# Fitting a minibinder to the helices and loops of VapC

This site on ribonuclease VapC, from an unclassified Microbacterium, posed a mixed chemical problem. Two helices presented hydrophobic side chains alongside glycines and a few polar residues, while the adjoining loops offered a phenylalanine, a proline and exposed backbone. A binder had to cover the greasy patches without stranding polar groups that would otherwise bond to water.

Target sequence: MIVIDVNVLVAAFRQDHPHHEIAHTWLGQALGGFDDVVIPDAVWTGFLRIVTLRGAFAVPSTLDEASDFIRVVVAAPAYLTAAPFTESATRLVALCQESDSTGNLVPDAYIASVALGYDCPVATFDRDFRRFDGVRVVTPST

Starting binder, 63 residues: SRRFLEANRELILDLLDGRLERAEEKFRELLEEARSDEERRWFERLVEYFPEFREIYEEFVSR

Modelled complex:
Amino acid sequence: MIVIDVNVLVAAFRQDHPHHEIAHTWLGQALGGFDDVVIPDAVWTGFLRIVTLRGAFAVPSTLDEASDFIRVVVAAPAYLTAAPFTESATRLVALCQESDSTGNLVPDAYIASVALGYDCPVATFDRDFRRFDGVRVVTPST
Amino acid sequence: SRRFLEANRELILDLLDGRLERAEEKFRELLEEARSDEERRWFERLVEYFPEFREIYEEFVSR
Repeated sequence: MIVIDVNVLVAAFRQDHPHHEIAHTWLGQALGGFDDVVIPDAVWTGFLRIVTLRGAFAVPSTLDEASDFIRVVVAAPAYLTAAPFTESATRLVALCQESDSTGNLVPDAYIASVALGYDCPVATFDRDFRRFDGVRVVTPST
Repeated sequence: SRRFLEANRELILDLLDGRLERAEEKFRELLEEARSDEERRWFERLVEYFPEFREIYEEFVSR
């Protein structure tokens, strides 16, 4: 079981991303495997925002392009829809307090809280996830 | 099985690349290789998201 960060999805989707080849191959292999791949709804919201945002890439992605990618991912055999945990808001706030995470760090704290709830690592290119006590990080590689 | 896992991963990669015709070929292979009810149930989910595979699946199940 592994929770996917926004930057892994963006890299796997955008051919012009520096980590595209690594993320694309890694994600396809993970989704076709038997270990659960967890992608929370908040991660999908972050993905859609970033790939359609002017200035993030030379040409913003269309919603149709993003929809085609999402459709493959959510149909995959390893895809697990993250169910809301009981007291998820309370656990999120506690994690934010423990790690001093405010503002733009709160989305990262949310992803970390889901990974802690499943007792599984986070797949990310962002080393800053190690700031969350007890969170294991996997960097996609070939 | 290892062959089923490899073919399944290739299907996902082909779909991610938009190689629909190759993906259909892999889908036919997976249908023949499936052994468990869990493996067969995921095909129903795949057909839900990819109507392009519905005719292939329905033909296979009708045998």

Every structure and outcome here was computed, and no affinity was measured. Each mutant was made from the best design so far and compared with it.

## Helix 3 and the target's loops

Versus the starting design, D17H/Y49E was predicted to bind far worse. The binder's Asp17 had hydrogen-bonded to the target's His24, while Tyr49 lay against the target's Val74 and Ala75 and bonded through its backbone to Arg71. The mutant could not be placed reliably, so its contacts were unknown. A carboxylate may have suited that nonpolar patch poorly, but either edit could have been responsible.

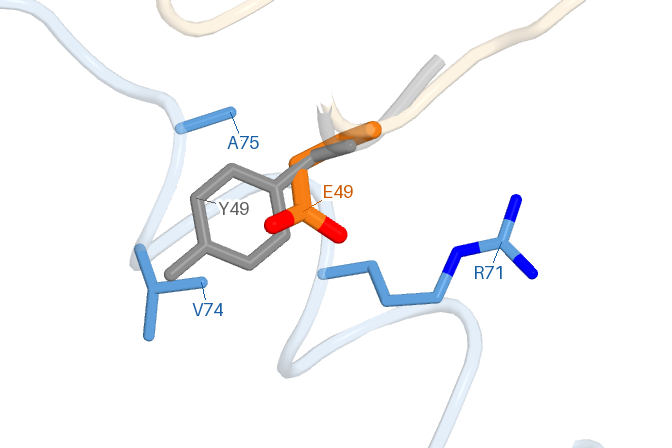
Y49E beside the target's Arg71, Val74 and Ala75, with the old side chain gray, the new one orange and target residues blue. Throughout, dashed lines are the polar contacts of just the one model drawn; the text goes by what most predictions agree on, which may be fewer bonds.

Predicted affinity after Y49R alone improved greatly. Arg49 gave up tyrosine's contacts with the target's Arg71 and Val74, kept Ala75, and hydrogen-bonded to the backbone of Ala76 and Tyr79. Arginine probably fitted because its hydrocarbon stem could cover the alanine while its tip donated bonds to carbonyl oxygens. Contacts also shifted along binder helix 1, where Phe4 reached the target's Phe34. This became the best design so far.

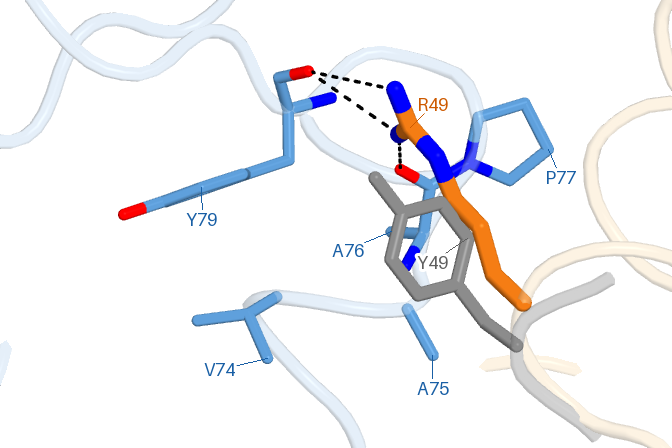
Y49R near the target's Ala75, Ala76 and Tyr79, with the old binder laid onto the new pose.

Against that design, W42E was predicted to leave a much poorer binder. Trp42, on binder helix 3, had touched the target's Gly32, Phe34 and Pro77 and hydrogen-bonded to the backbone of Gly33. No trustworthy pose emerged with glutamate, which presumably could replace neither the broad ring nor its hydrogen-bond donor.

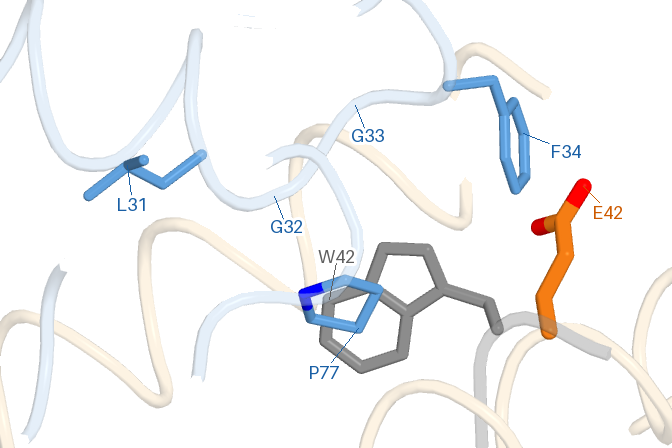
W42E near the target's Gly32, Gly33, Phe34 and Pro77, with the mutant laid onto the earlier design's pose.

## The two helices facing the target

Following L13Y/R49M, predicted binding was sharply reduced. On binder helix 1, Tyr13 kept leucine's contacts with the target's His24 and Gly28 and added bonds to the backbone of Thr25 and Gln29. Met49 reverted to the contacts of the original tyrosine, losing the bonds to Ala76 and Tyr79, and the binder's Asn8 let go of the target's Gly32. Losing arginine was a plausible cause, though the larger residue at 13 may have contributed.

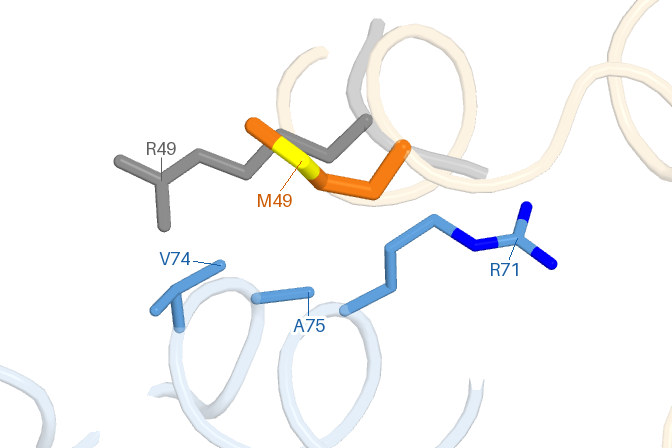
R49M beside the target's Arg71, Val74 and Ala75, with the old binder laid onto the new pose.

Versus the best design so far, L15I/L16M was expected to bind far worse. Both helix 1 positions still touched the target's Val72, but Met16 traded Phe69 for His24, and the binder's Arg9 lost contact with Gly28. These modest changes hardly explained so large a drop, although they suggested that shape mattered here as well as hydrophobicity.

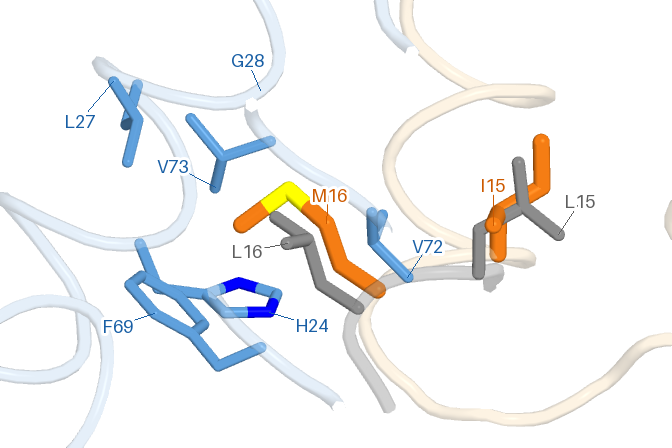
L15I/L16M near the target's His24, Phe69 and Val72.

Computed affinity after R9G/E38R was essentially unchanged. The binder's Arg9 had rested on the target's Gly28 and Gln29, which Gly9 only grazed, while Ile12 picked up Ala76 and Leu13 picked up Thr25. On helix 3, Arg38 met the target's Phe34 as glutamate had. The long side chain at 9 seemed dispensable, but neither edit was kept.

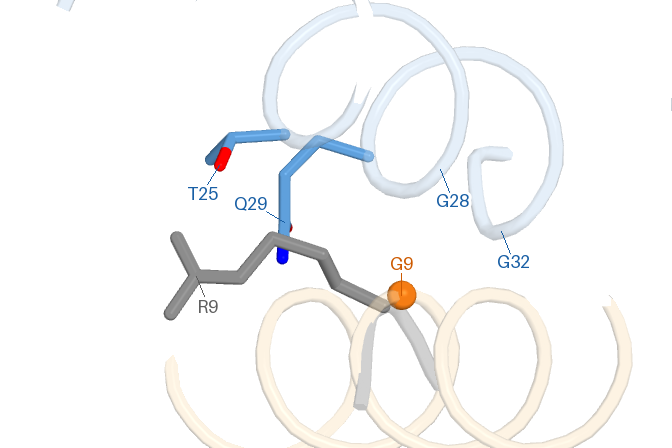
R9G opposite the target's Gly28, Gln29 and Gly32.

Against the best design so far, E38V/R45Y was predicted to make a far poorer binder. Its Glu38 had leaned on the target's Phe34, and its Arg45 on Pro77. With no dependable model of the mutant complex, one could only speculate that short, branched valine or rigid tyrosine fitted these loops less well than a flexible chain.

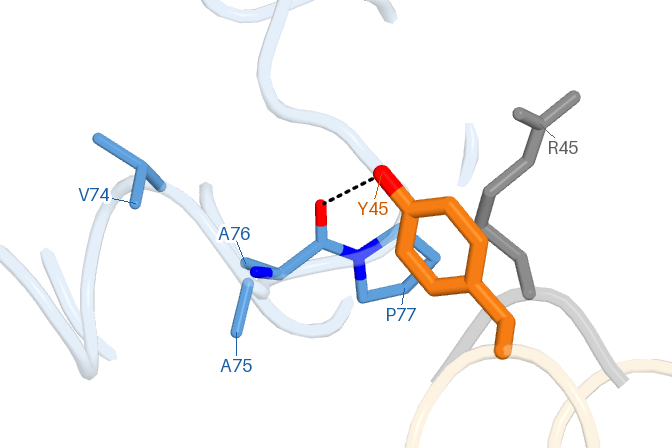
R45Y beside the target's Ala75, Ala76 and Pro77.

Following L13G/E38Q, modelled binding was enhanced. The binder's Leu13 had touched the target's His24 and Gly28. Gly13 merely brushed His24, but the binder's Asp17 now settled against that histidine, and Gln38 kept the contact with Phe34. Removing bulk may have let the helices approach more closely, though removing the charge at 38 could also have helped. Both edits were carried forward.

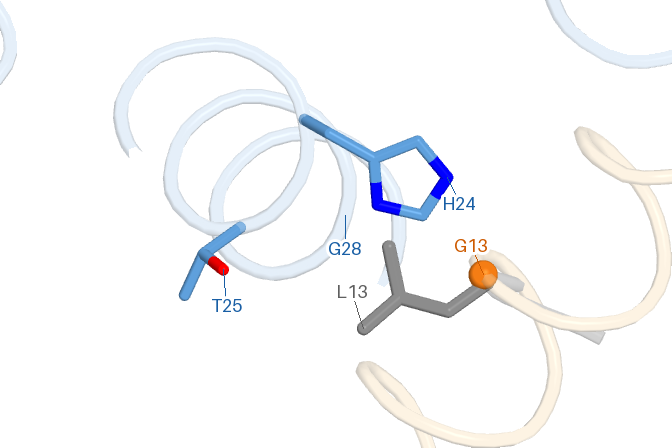
L13G opposite the target's His24, Thr25 and Gly28.

Versus this new best design, R9G/I12M was predicted to bind better. Gly9 again made little contact, while Met12 kept isoleucine's hold on the target's Gly28 and Leu31 and added Ala76. The binder's Gly13 gained a backbone hydrogen bond to His24, and Leu16 reached Leu27 and Leu31. Glycine usually costs helix stability, but here it may have allowed closer seating, with flexible methionine filling the space between the target's helices. Both edits were kept, their separate contributions unresolved.

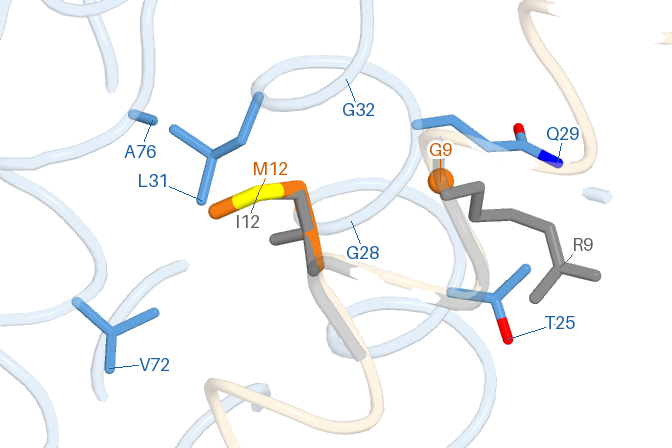
R9G/I12M near the target's Gly28, Gln29, Leu31 and Ala76.

## The rim and the supporting helices

Predicted affinity after E58D stayed about the same. Neither residue at this position on binder helix 4 made lasting contact with the target, and the edit preserved the charge. It was not adopted.

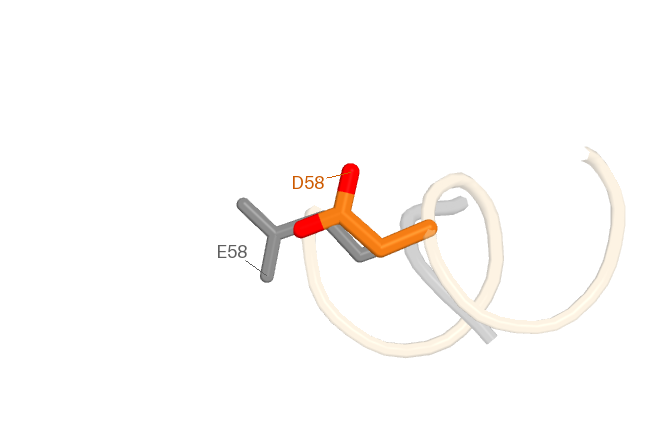
E58D, with no target residue close enough to be drawn.

Against the best design so far, L20E/E52Q was predicted to give a poorer binder. Position 20, on binder helix 2, stayed clear of the target, but neutral Gln52 on helix 4 lost glutamate's salt bridge to the target's Arg71. Hydrogen bonds from the binder's Gly13 to His24, Trp42 to Gly33 and Arg49 to Tyr79 also disappeared. The missing charge pair offered the most direct explanation, although Glu20 might have disturbed the binder itself.

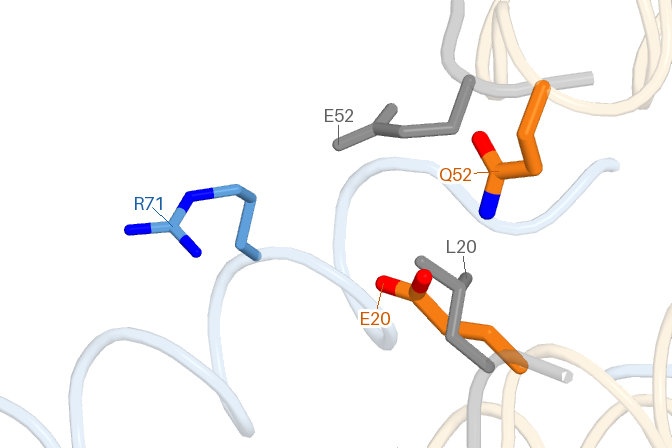
L20E/E52Q, shown with the target's Arg71.

Following L30I/Q38R, computed binding was reduced. The binder's Arg38 touched the target's Phe34 just as glutamine had, and position 30, on helix 2, made no stable contact before or after. The contacts did not account for the loss.

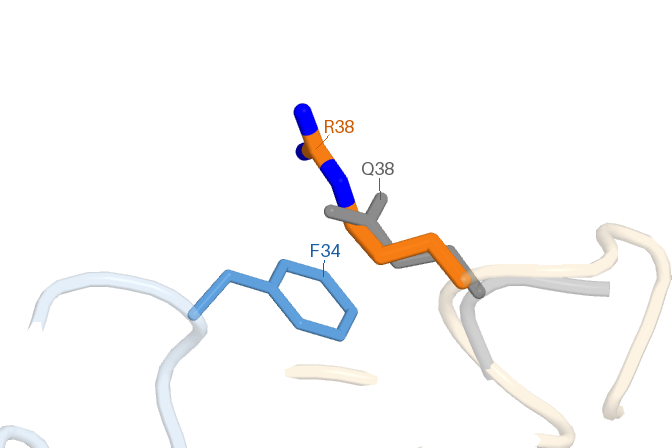
Q38R beside the target's Phe34.

Versus the best design so far, Q38R/E58D was expected to bind about equally well. The binder's Arg38 again met the target's Phe34, and Asp58 stayed off the interface. Since E58D alone had been neutral, Q38R appeared tolerated, casting suspicion on L30I in the previous mutant. The design stayed as it was.

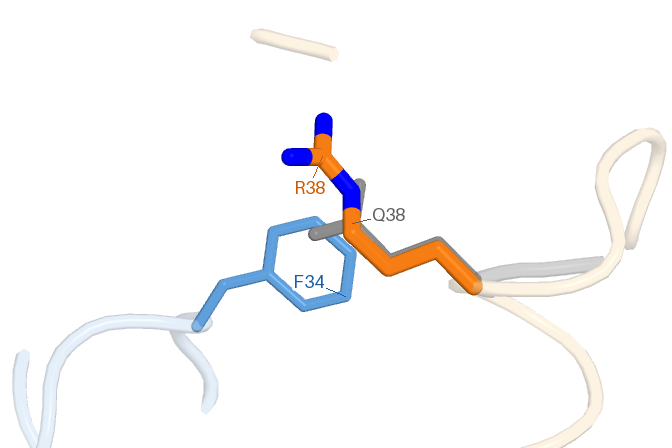
Q38R next to the target's Phe34.

Modelled affinity after A7L/L30I was reduced. Neither position engaged the target, and the only contact gained was between the binder's Phe50 and the target's Val72. Both mutants carrying L30I had now fared worse, perhaps because isoleucine, branched next to the backbone, disturbed helix 2. That edit was never tested alone, however.

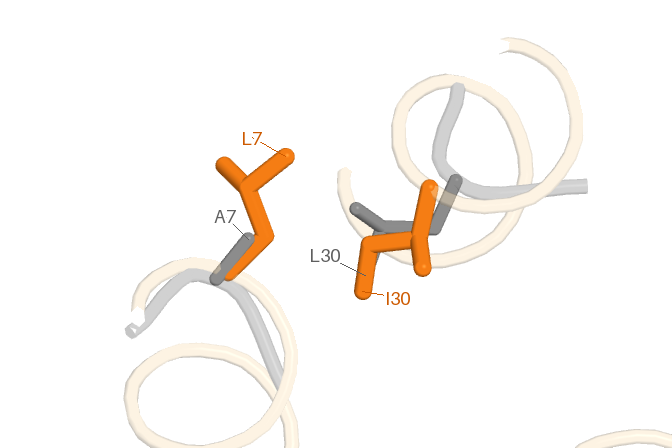
A7L/L30I, with no target residue near enough to be drawn.

## The central contact surface

Against the best design so far, L46M/F50L was predicted to produce a poorer binder. Met46, on binder helix 3, preserved leucine's contact with the target's Pro77. In the following loop, Phe50 had spanned the target's Arg71 and Ala75, whereas Leu50 reached only Ala75. The smaller side chain may have covered too little, though L46M could have shared the blame.

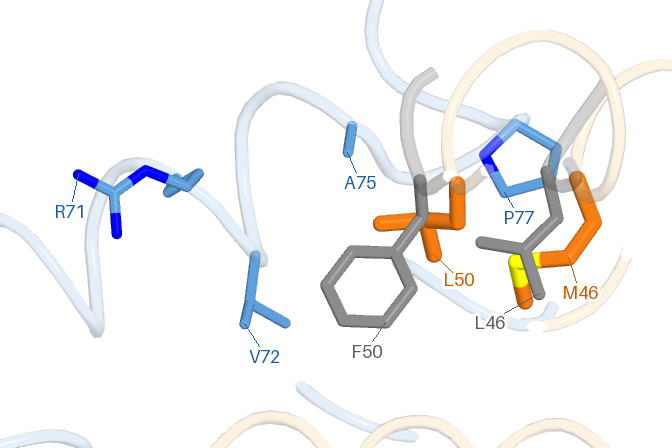
L46M/F50L near the target's Arg71, Ala75 and Pro77.

Following M12I/G13L, which restored the starting residues at both positions, predicted binding was reduced. The binder's Ile12 touched the same target residues as methionine. Leu13 contacted His24, Thr25 and Gly28 but lacked glycine's backbone bond to His24, while Leu16 withdrew from the target's Leu27 and Leu31, and Asp17 no longer lay against His24. This fitted the idea that bulk at 13 propped the helices apart, without isolating it from M12I.

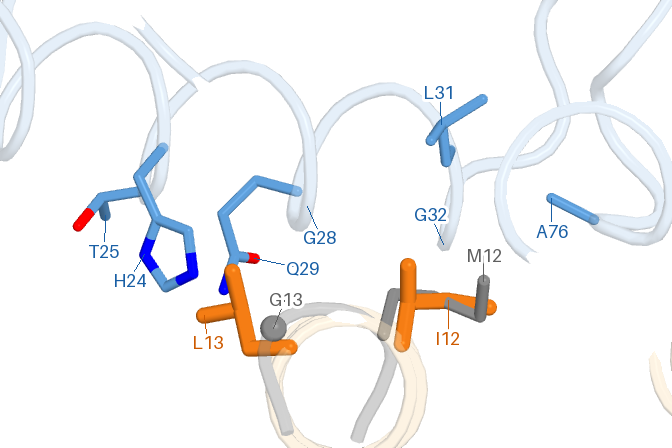
M12I/G13L facing the target's His24, Thr25, Gly28, Leu31 and Ala76.

Versus the best design so far, D17S/F50W was predicted to bind worse. The binder's Ser17 kept the hydrogen bond to the target's His24 but not the packing, and Trp50 lost phenylalanine's contacts altogether. The binder's Phe53 picked up the target's Val72 and Ala75, while Leu15 lost Val72 and Arg49 lost its bond to Ala76. Tryptophan may have been too large for this spot, although serine's looser hold could also have mattered.

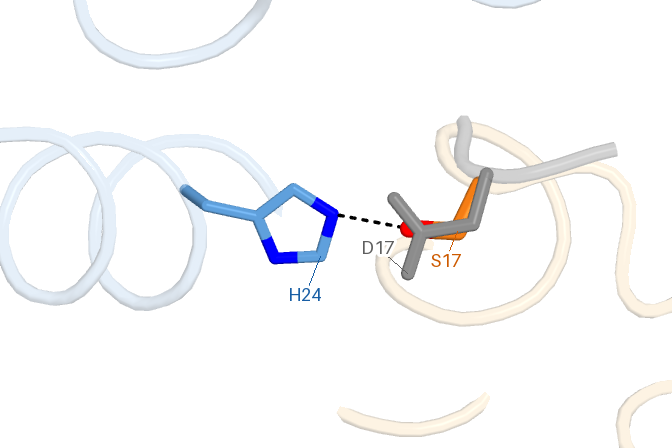
D17S beside the target's His24.

Expected affinity after L15F/L16K fell steeply. The binder's Leu15 had touched the target's Val72, and Leu16 had nestled among Leu27, Leu31, Phe69 and Val72. The mutant yielded no credible pose. Burying a lysine charge in that greasy patch would probably be costly, and phenylalanine may have added crowding.

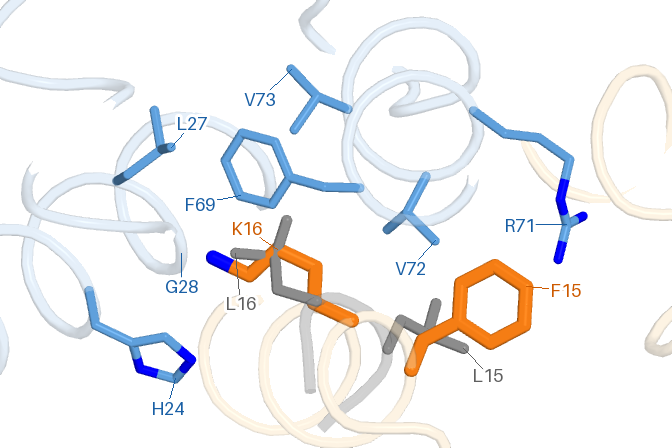
L15F/L16K near the target's Leu27, Phe69 and Val72.

## What this target wants from a binder

The best design overall carried R9G/I12M/L13G/E38Q/Y49R. It had a confidently modelled interface and was predicted to bind far better than the start.

Final binder: SRRFLEANGELMGDLLDGRLERAEEKFRELLEEARSDQERRWFERLVERFPEFREIYEEFVSR

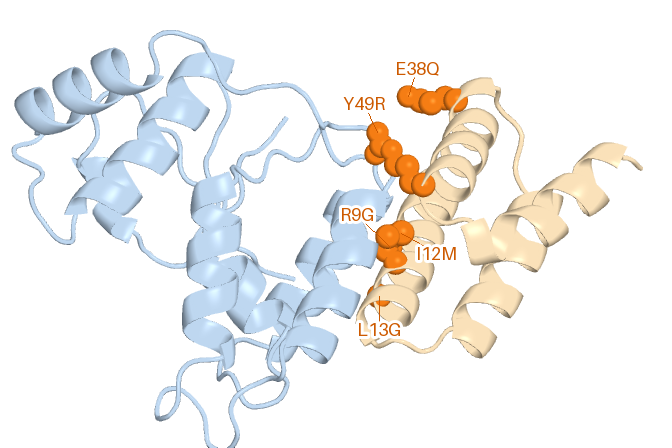
The final complex, with the target pale blue, the binder pale orange and side chains that differ from the start as orange spheres.

The clearest evidence came from single edits on binder helix 3. The predictions favored tryptophan at 42, across the target's Gly32, Phe34 and Pro77, and arginine at 49, bonding to the backbone of Ala76 and Tyr79.

Paired edits supported the rest less directly. On helix 1, the predictions favored leucines at 15 and 16 against the hydrophobic patch around the target's Val72, methionine at 12 flanked by glycines at 9 and 13, and Asp17 beside the target's His24. They also favored keeping the binder's Arg45 and Leu46 on Pro77, and Phe50 and Glu52 at the target's Arg71. Binder position 38 accepted several long polar side chains.

The changes to avoid, on this computed evidence, were an acid at 42 or 49, a charge at 16, bulk at 13, a resized side chain at 50 and loss of the negative charge at 52. Even positions away from the target, such as the binder's Leu30, appeared to call for caution.